# Mutating a minibinder against the phosphatase YihX

Target, phosphatase YihX from Bacteroidales: MIRNIIFDLGGVILTLEETQAVKRFEALGLKDAGQRLDPYEQTGIFGDLEEGKIDAESFRKELSLLVGHEVSHEECADAWQGYIKEIPERNLETLLKLRQEGYRLILLSNTNPFMMEFVESDRFDGKGHPLAYYFDAEYKSFEVKLMKPDEHFYRYVLSREKILPEETLYVDDGPRNVAAASELGLRTLCPKNGEDWTGRIYDCLQAK

Starting binder, 80 residues: HIPTLPEQYDTVLAQYRQAKFKAKDAREQRNRDRRRLAAAKATEGDVRRSTGNLEAKQRDVRRVSKILTPLSERLIRPGQ

Predicted starting complex, target first:
Amino acid sequence: MIRNIIFDLGGVILTLEETQAVKRFEALGLKDAGQRLDPYEQTGIFGDLEEGKIDAESFRKELSLLVGHEVSHEECADAWQGYIKEIPERNLETLLKLRQEGYRLILLSNTNPFMMEFVESDRFDGKGHPLAYYFDAEYKSFEVKLMKPDEHFYRYVLSREKILPEETLYVDDGPRNVAAASELGLRTLCPKNGEDWTGRIYDCLQAK
Amino acid sequence: HIPTLPEQYDTVLAQYRQAKFKAKDAREQRNRDRRRLAAAKATEGDVRRSTGNLEAKQRDVRRVSKILTPLSERLIRPGQ
């Protein structure tokens, strides 16, 4: 019996457009932004930020040095938030419905402080609610200092929540992240970025 | 004082994070040395040394992972 649902943020709750973020960093003077944001080779300050090795202010300072001029906190935030294409209302409505139906909803995200500044603001859903309104608990890579698909990030969440993998559905658009969850015994659903998962999730919850 | 299971887990988790960060630094140094070698700006000895350091840090990650896994399992499934 599934009792818990762990959701990725980007590609599942948020529809992402990576090229917009790349273009915004390029506009700040970062010529190799596409390489630094490459999903297969996240190195340097971009990967360090998401893993929590450096904080937002250290990222801002290092970016300013890389581009040769002062970059403000707001400019960093605007560039990172370029990832957000849309926040489909159906996703948020389904989170509320699932929570009312008795599922524990948990966020597990590789993310950064600049993205979460908007996501946890009262402007998030256009109705005055931050992302936290929709979830029972949230686990963010830069706070836990672990990254998916590292098994110890999933194990950290399972142990802190005191939940069993066989009672938990994991929803993530990243096949490598889904494979890691499946190896630990979680049931999985792997939608594509922006795909409507809100009907399919009930098939996963009701399966034997 | 004998540490509790959560205290043991937290201690080993902190060690795991540190090992991961050291391995990441070592990988980035090895990658820098490889790029410098390809550009004829480094020696094979430079790459050999940073590769050896990376391998040592990766061994530490695996060693700490082996300790961390059963602690996490005991927290997930108490009484097993």

Two binder helices share the site. Helix 1 runs past the target's Asp48, Glu51, Lys53, Lys145, Leu146, Asp150 and Tyr156, while helix 2 follows the target helix bearing Glu151, His152, Arg155, Leu158 and Ser159. All structures and outcomes here are computed, and none has been tested by experiment. Mutations always refer to the binder.

## L13R

What does L13R do in helix 1? Predicted affinity falls sharply. Leu13 rests against the target's Tyr156, and with arginine there the binder has no reliable placement. A long, charged side chain probably suits this nonpolar contact poorly.

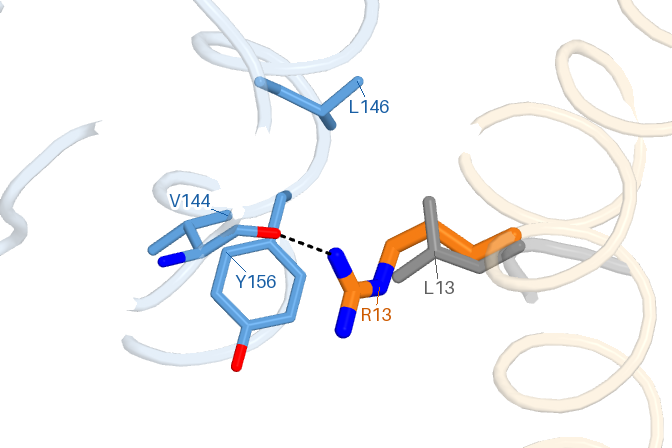
L13R beside target Val144, Leu146 and Tyr156, with the old side chain gray, the new one orange and target residues blue. Here and below, any dashes link polar atoms that lie close in one sampled model; the description keeps to bonds found in a majority of the models.

## T69R

How does T69R fare in helix 2? It is predicted to be neutral. Threonine's hydrogen bond to the target's Glu151 becomes a salt bridge, but Arg69 also lies against the target's positively charged Arg155. Attraction and repulsion may cancel.

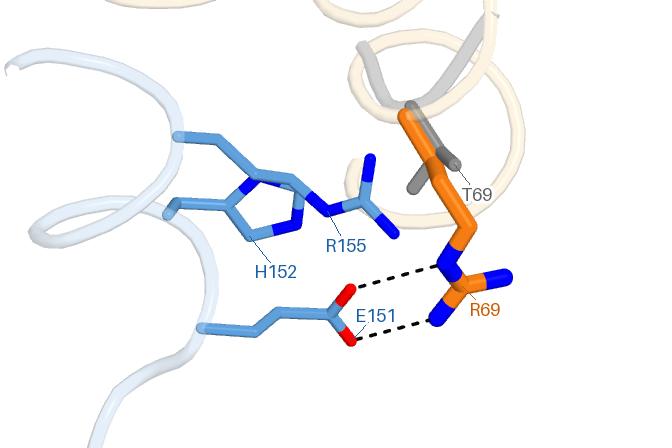
T69R with target Glu151, His152 and Arg155.

## K24T+L68D+I76M

What follows from K24T+L68D+I76M? The mutant underperforms badly in silico, with no dependable binding mode. Lys24 pairs with the target's Asp48 and Glu51, which threonine cannot do. Aspartate puts a charge where Leu68 touches His152, and methionine reshapes the contact with Leu158 and Ser159. Any of these could be responsible.

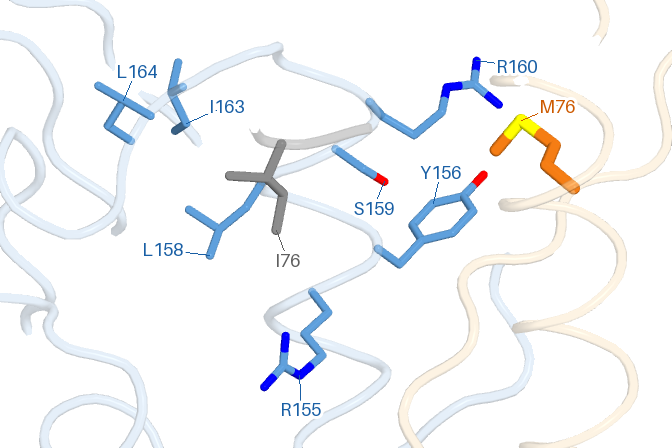
I76M, overlaid on the earlier pose, near target Arg155, Leu158 and Ser159.

## D10E+E28D+T69R

And if T69R comes as part of D10E+E28D+T69R? Predicted affinity rises, and this becomes the best design so far. The longer Glu10 reaches the target's Arg160 for a salt bridge. Asp28 gives up a hydrogen bond to the Gly44 backbone and remains near the like-charged Asp48, while Arg69 again pairs with Glu151. Since T69R alone is neutral, the gain seems to need at least one of the other mutations.

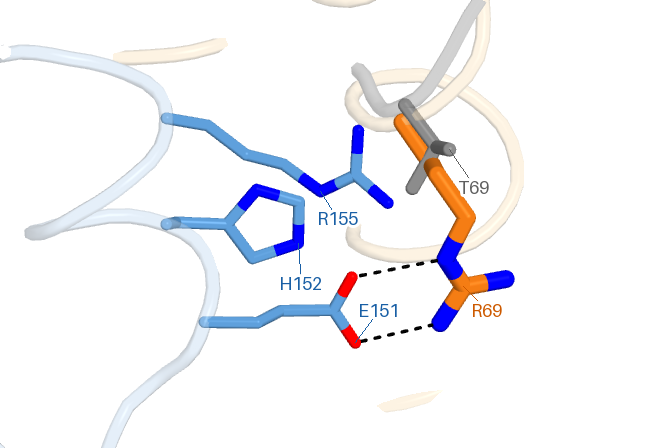
T69R with target Glu151, His152 and Arg155.

## F21Y+L68I+I76L

How do the conservative swaps F21Y+L68I+I76L compare? They are predicted to be strongly deleterious. Tyr21 keeps the target's Glu51 and Lys53 but loses Lys145, and Ile68 still meets His152. Leu76 shifts from Arg155 and Ser159 toward Leu164 and Pro165, and the binder's Arg77 loses touch with Leu164. Exact shape appears to matter, though the culprit is unclear.

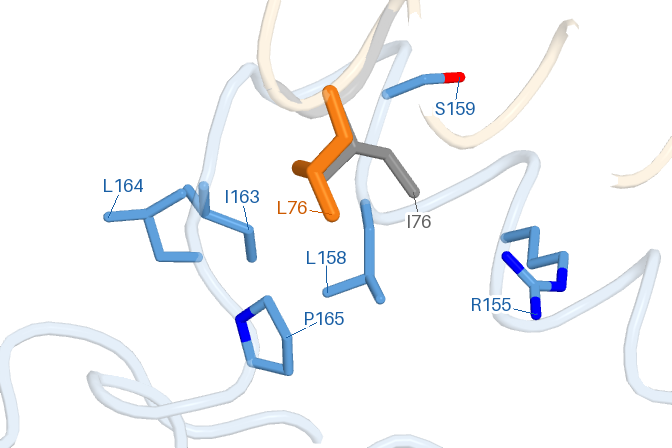
I76L among target Arg155, Leu158, Ser159, Leu164 and Pro165.

## Y9N+Y16N+L75S

What is the effect of Y9N+Y16N+L75S? Predicted affinity drops steeply, and the binder's position becomes uncertain. Tyr9 contacts the target's Tyr156, and Leu75 contacts Ser159. Tyr16 lies against Leu146, Asp150 and His152, hydrogen bonding to Asp150. Small polar replacements probably leave too little surface to hold the helices in place.

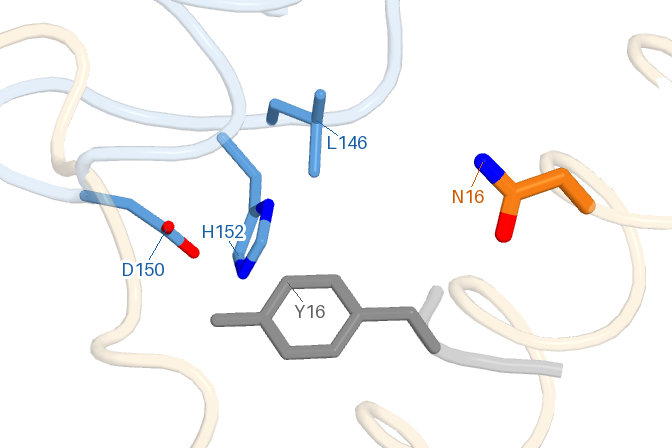
Y16N, overlaid on the earlier pose, with target Leu146, Asp150 and His152.

## R69A+S72A+E73D

What happens when R69A+S72A+E73D shortens three side chains in helix 2? The mutant performs about equally in silico, so the best design so far stands. The salt bridge to the target's Glu151 and the serine's hydrogen bond to Arg155 disappear. Both alanines still touch Arg155, however, and Asp73 keeps the salt bridge to it. Relief from repulsion, along with a regained pairing of binder Lys24 with Glu51, may offset the losses.

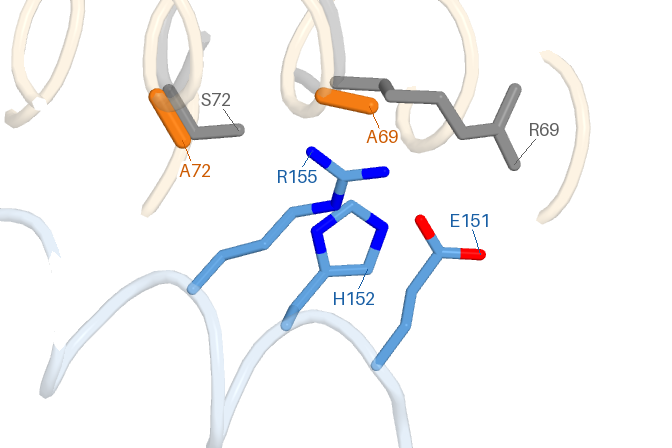
R69A and S72A with target Glu151, His152 and Arg155.

## Y9F+E10D+R17I

Where does Y9F+E10D+R17I lead? It outperforms the best design so far by a wide margin in silico and takes its place. Phe9 keeps the contact with the target's Tyr156, while Asp10 loses the bridge to Arg160. Ile17 gives up arginine's hydrogen bond to the Val144 backbone but stays against Lys145. Replacing a positive charge beside that lysine with a hydrophobic group is a plausible source of the gain, although three mutations arrive together.

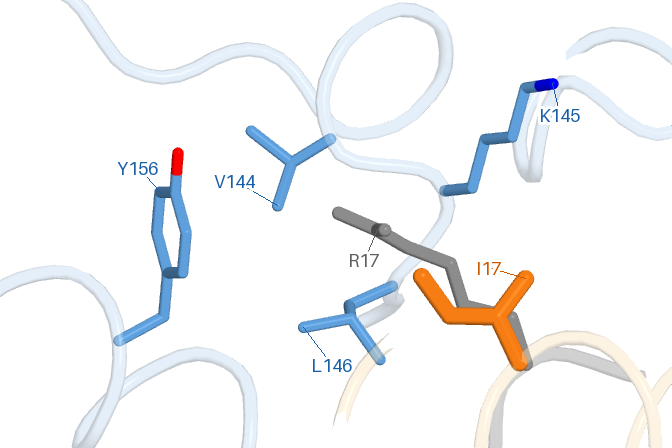
R17I with target Val144, Lys145, Leu146 and Tyr156.

## F9Y+I17Q+S72G

What does F9Y+I17Q+S72G bring? A large fall in predicted affinity. Tyr9 still meets the target's Tyr156, and Gln17 restores the hydrogen bond to the Val144 backbone. Gly72 loses serine's contact with Arg155 and only grazes Ser159. Glycine may loosen the helix, and polar glutamine may suit the Lys145 contact less well than isoleucine.

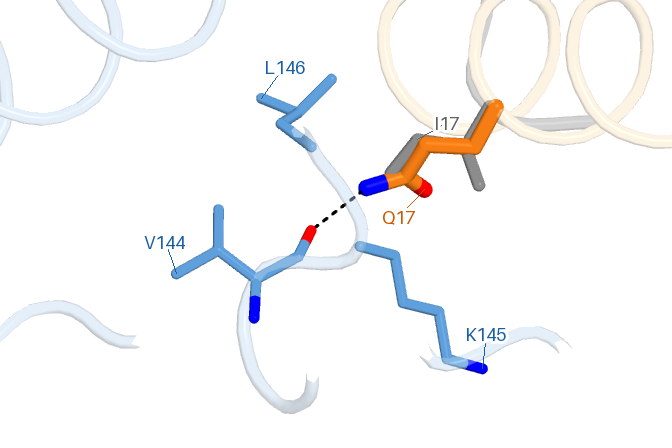
I17Q with target Val144, Lys145 and Leu146.

## F9V+D28N+R69Q

How does F9V+D28N+R69Q turn out? It is predicted to be highly deleterious. The smaller Val9 no longer holds the target's Tyr156, and Gln69 touches Arg155 but has no salt bridge to Glu151. Position 28 has little contact before or after, so the other two mutations are likelier causes.

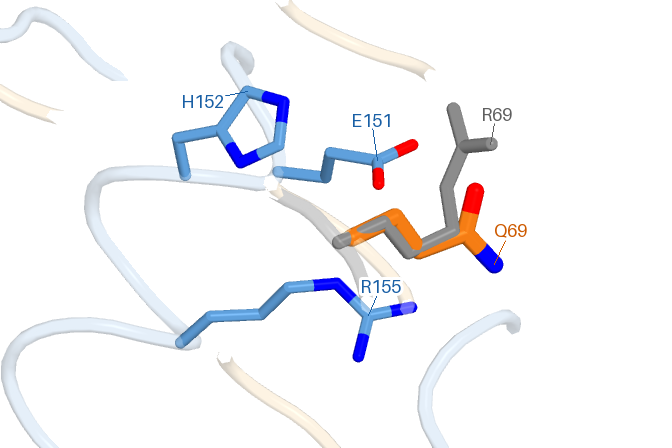
R69Q with target Glu151, His152 and Arg155.

## K20H+D28N+R69K

And K20H+D28N+R69K? This mutant underperforms severely in silico and finds no convincing placement. Lys20 bridges to the target's Glu51 and hydrogen bonds to the Lys145 backbone, which a shorter, mostly uncharged histidine is unlikely to match. Lys69 retains a positive charge and position 28 is peripheral, so suspicion falls on K20H, without proof.

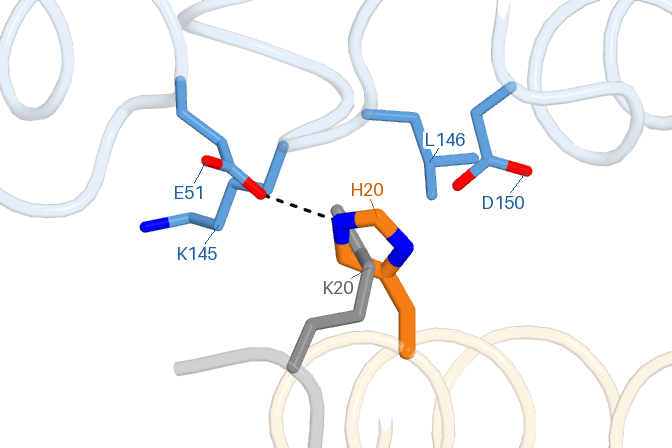
K20H with target Glu51, Lys145, Leu146 and Asp150.

## F9Y+I17Q+E73D

What comes of F9Y+I17Q+E73D? Predicted affinity falls a long way. Tyr9 keeps the target's Tyr156, Gln17 again bonds to the Val144 backbone, and Asp73 preserves the bridge to Arg155, though the binder's Lys24 loses its bridge to Glu51. Ser72 is intact here, so glycine is not needed for a drop. The shared F9Y+I17Q pair comes under suspicion.

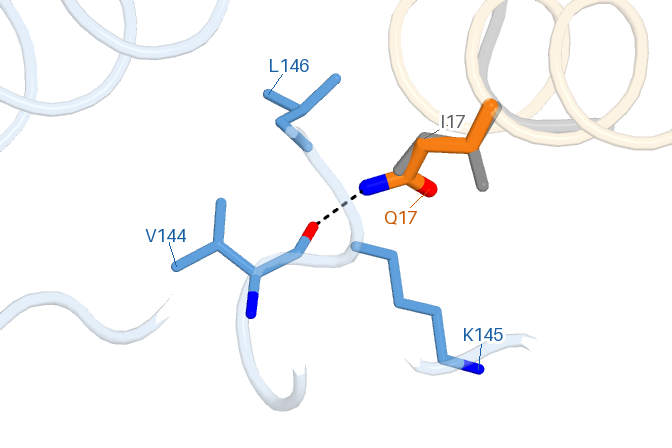
I17Q with target Val144, Lys145 and Leu146.

## R69A

What does R69A do by itself? It is predicted to be strongly deleterious. Alanine still touches the target's Arg155 but loses the salt bridge to Glu151, which appears valuable in this design. Yet T69R alone and R69A+S72A+E73D are neutral in earlier backgrounds, so arginine's worth seems to depend on the surrounding sequence.

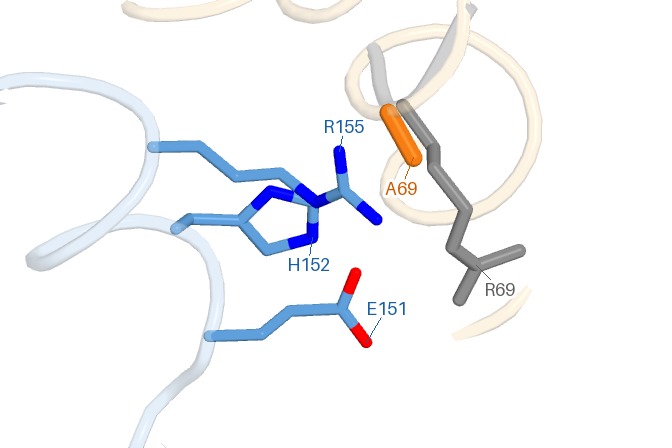
R69A with target Glu151, His152 and Arg155.

## F9Y

How does F9Y fare alone? It is predicted to be beneficial and becomes the best design so far. Either ring lies against the target's Tyr156, and the binder's Ser72 regains its hydrogen bond to Arg155, but the contacts do not show why the hydroxyl helps. The result points to I17Q as the likely liability in both mutants that pair it with F9Y.

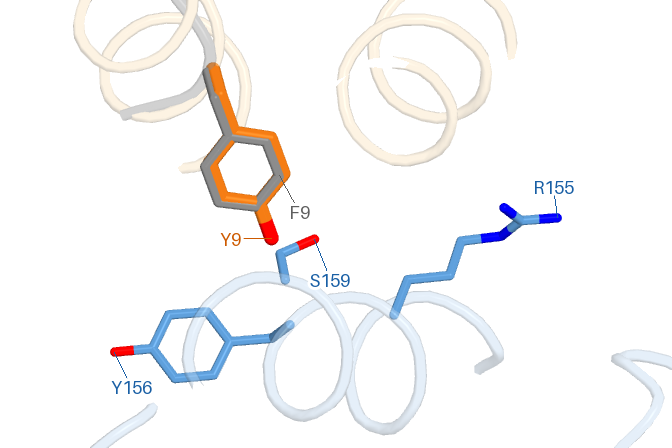
F9Y with target Arg155, Tyr156 and Ser159.

## L13Y+L68S+R69H

What is the outcome of L13Y+L68S+R69H? It underperforms heavily in silico, leaving the complex poorly defined. Tyrosine may be too bulky where Leu13 fits against the target's Leu146 and Tyr156. Serine offers His152 less surface than Leu68, and histidine is unlikely to replace Arg69's bridge to Glu151. These effects cannot be separated.

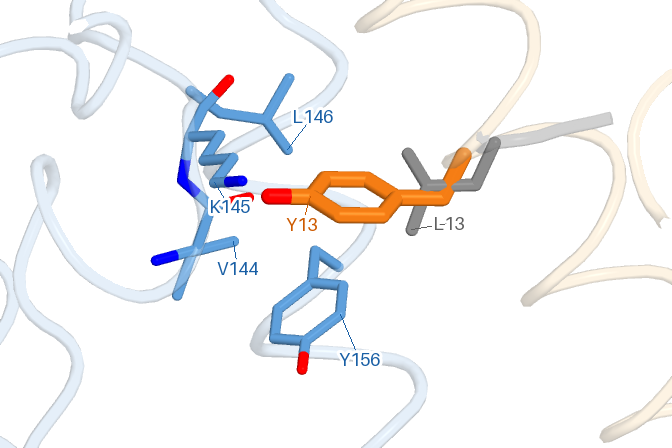
L13Y, overlaid on the earlier pose, with target Val144, Lys145, Leu146 and Tyr156.

## F21D

What does F21D change? Predicted affinity falls steeply. The Phe21 ring lies against the target's Glu51, Lys53 and Lys145. Asp21 makes a backbone hydrogen bond to Lys53 but loses that packing and puts a negative charge beside Glu51. The binder's Lys20 and Lys24 both lose their bridges to Glu51, with Lys20 turning to Asp150, so the damage seems to spread through the charge network.

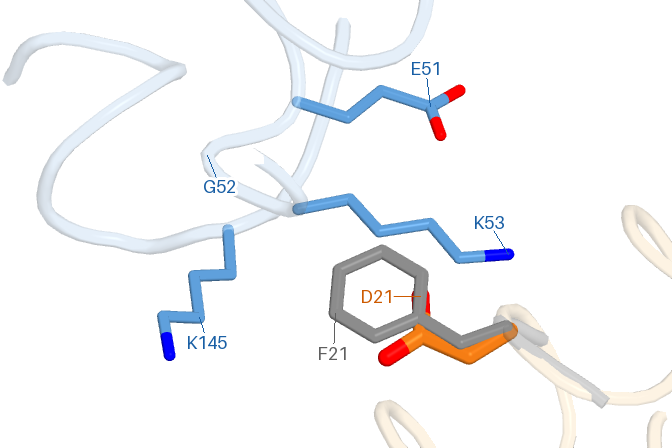
F21D with target Glu51, Gly52, Lys53 and Lys145.

## The final design

The best design overall comes from the F9Y mutant: HIPTLPEQYDTVLAQYIQAKFKAKDARDQRNRDRRRLAAAKATEGDVRRSTGNLEAKQRDVRRVSKILRPLSERLIRPGQ

With positions 9 and 10 back to their original residues, it differs from the start by R17I+E28D+T69R. It far outperforms the start in silico, and its interface is predicted with confidence.

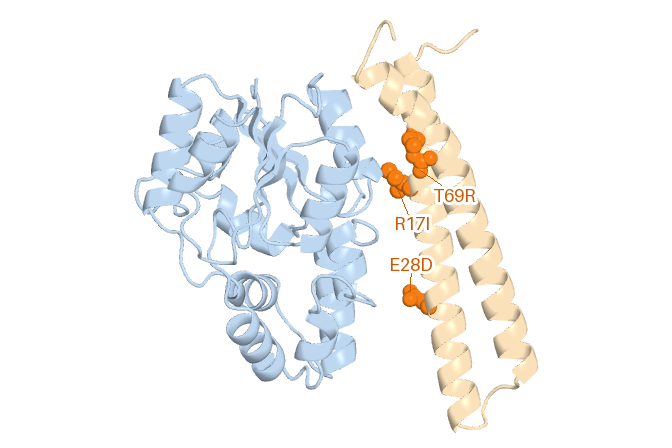
The final complex, with the target pale blue, the binder pale orange and side chains that differ from the start as orange spheres.

## What does this target want from a binder?

In helix 1, the predictions favor an aromatic residue at position 9, preferably tyrosine, and leucine at 13, both against the target's Tyr156. They also favor hydrophobic isoleucine at 17 beside Lys145 and phenylalanine at 21 across Glu51, Lys53 and Lys145. Binder Tyr16 at the target's Asp150 and His152, and binder Lys20 and Lys24 at Glu51 and Asp48, look worth keeping, though they change only in combined mutants.

In helix 2, the predictions favor arginine at 69 facing the target's Glu151, at least in the later designs. The modelled interface also uses an acid at 73 for Arg155, with Leu68, Leu75 and Ile76 covering His152, Ser159 and Leu158.

The predictions argue against arginine at 13, aspartate at 21 and probably glutamine at 17, and against shrinking the large contact residues. An extra hydrogen bond or salt bridge does not by itself ensure higher predicted affinity, especially if it costs a well-fitted nonpolar contact.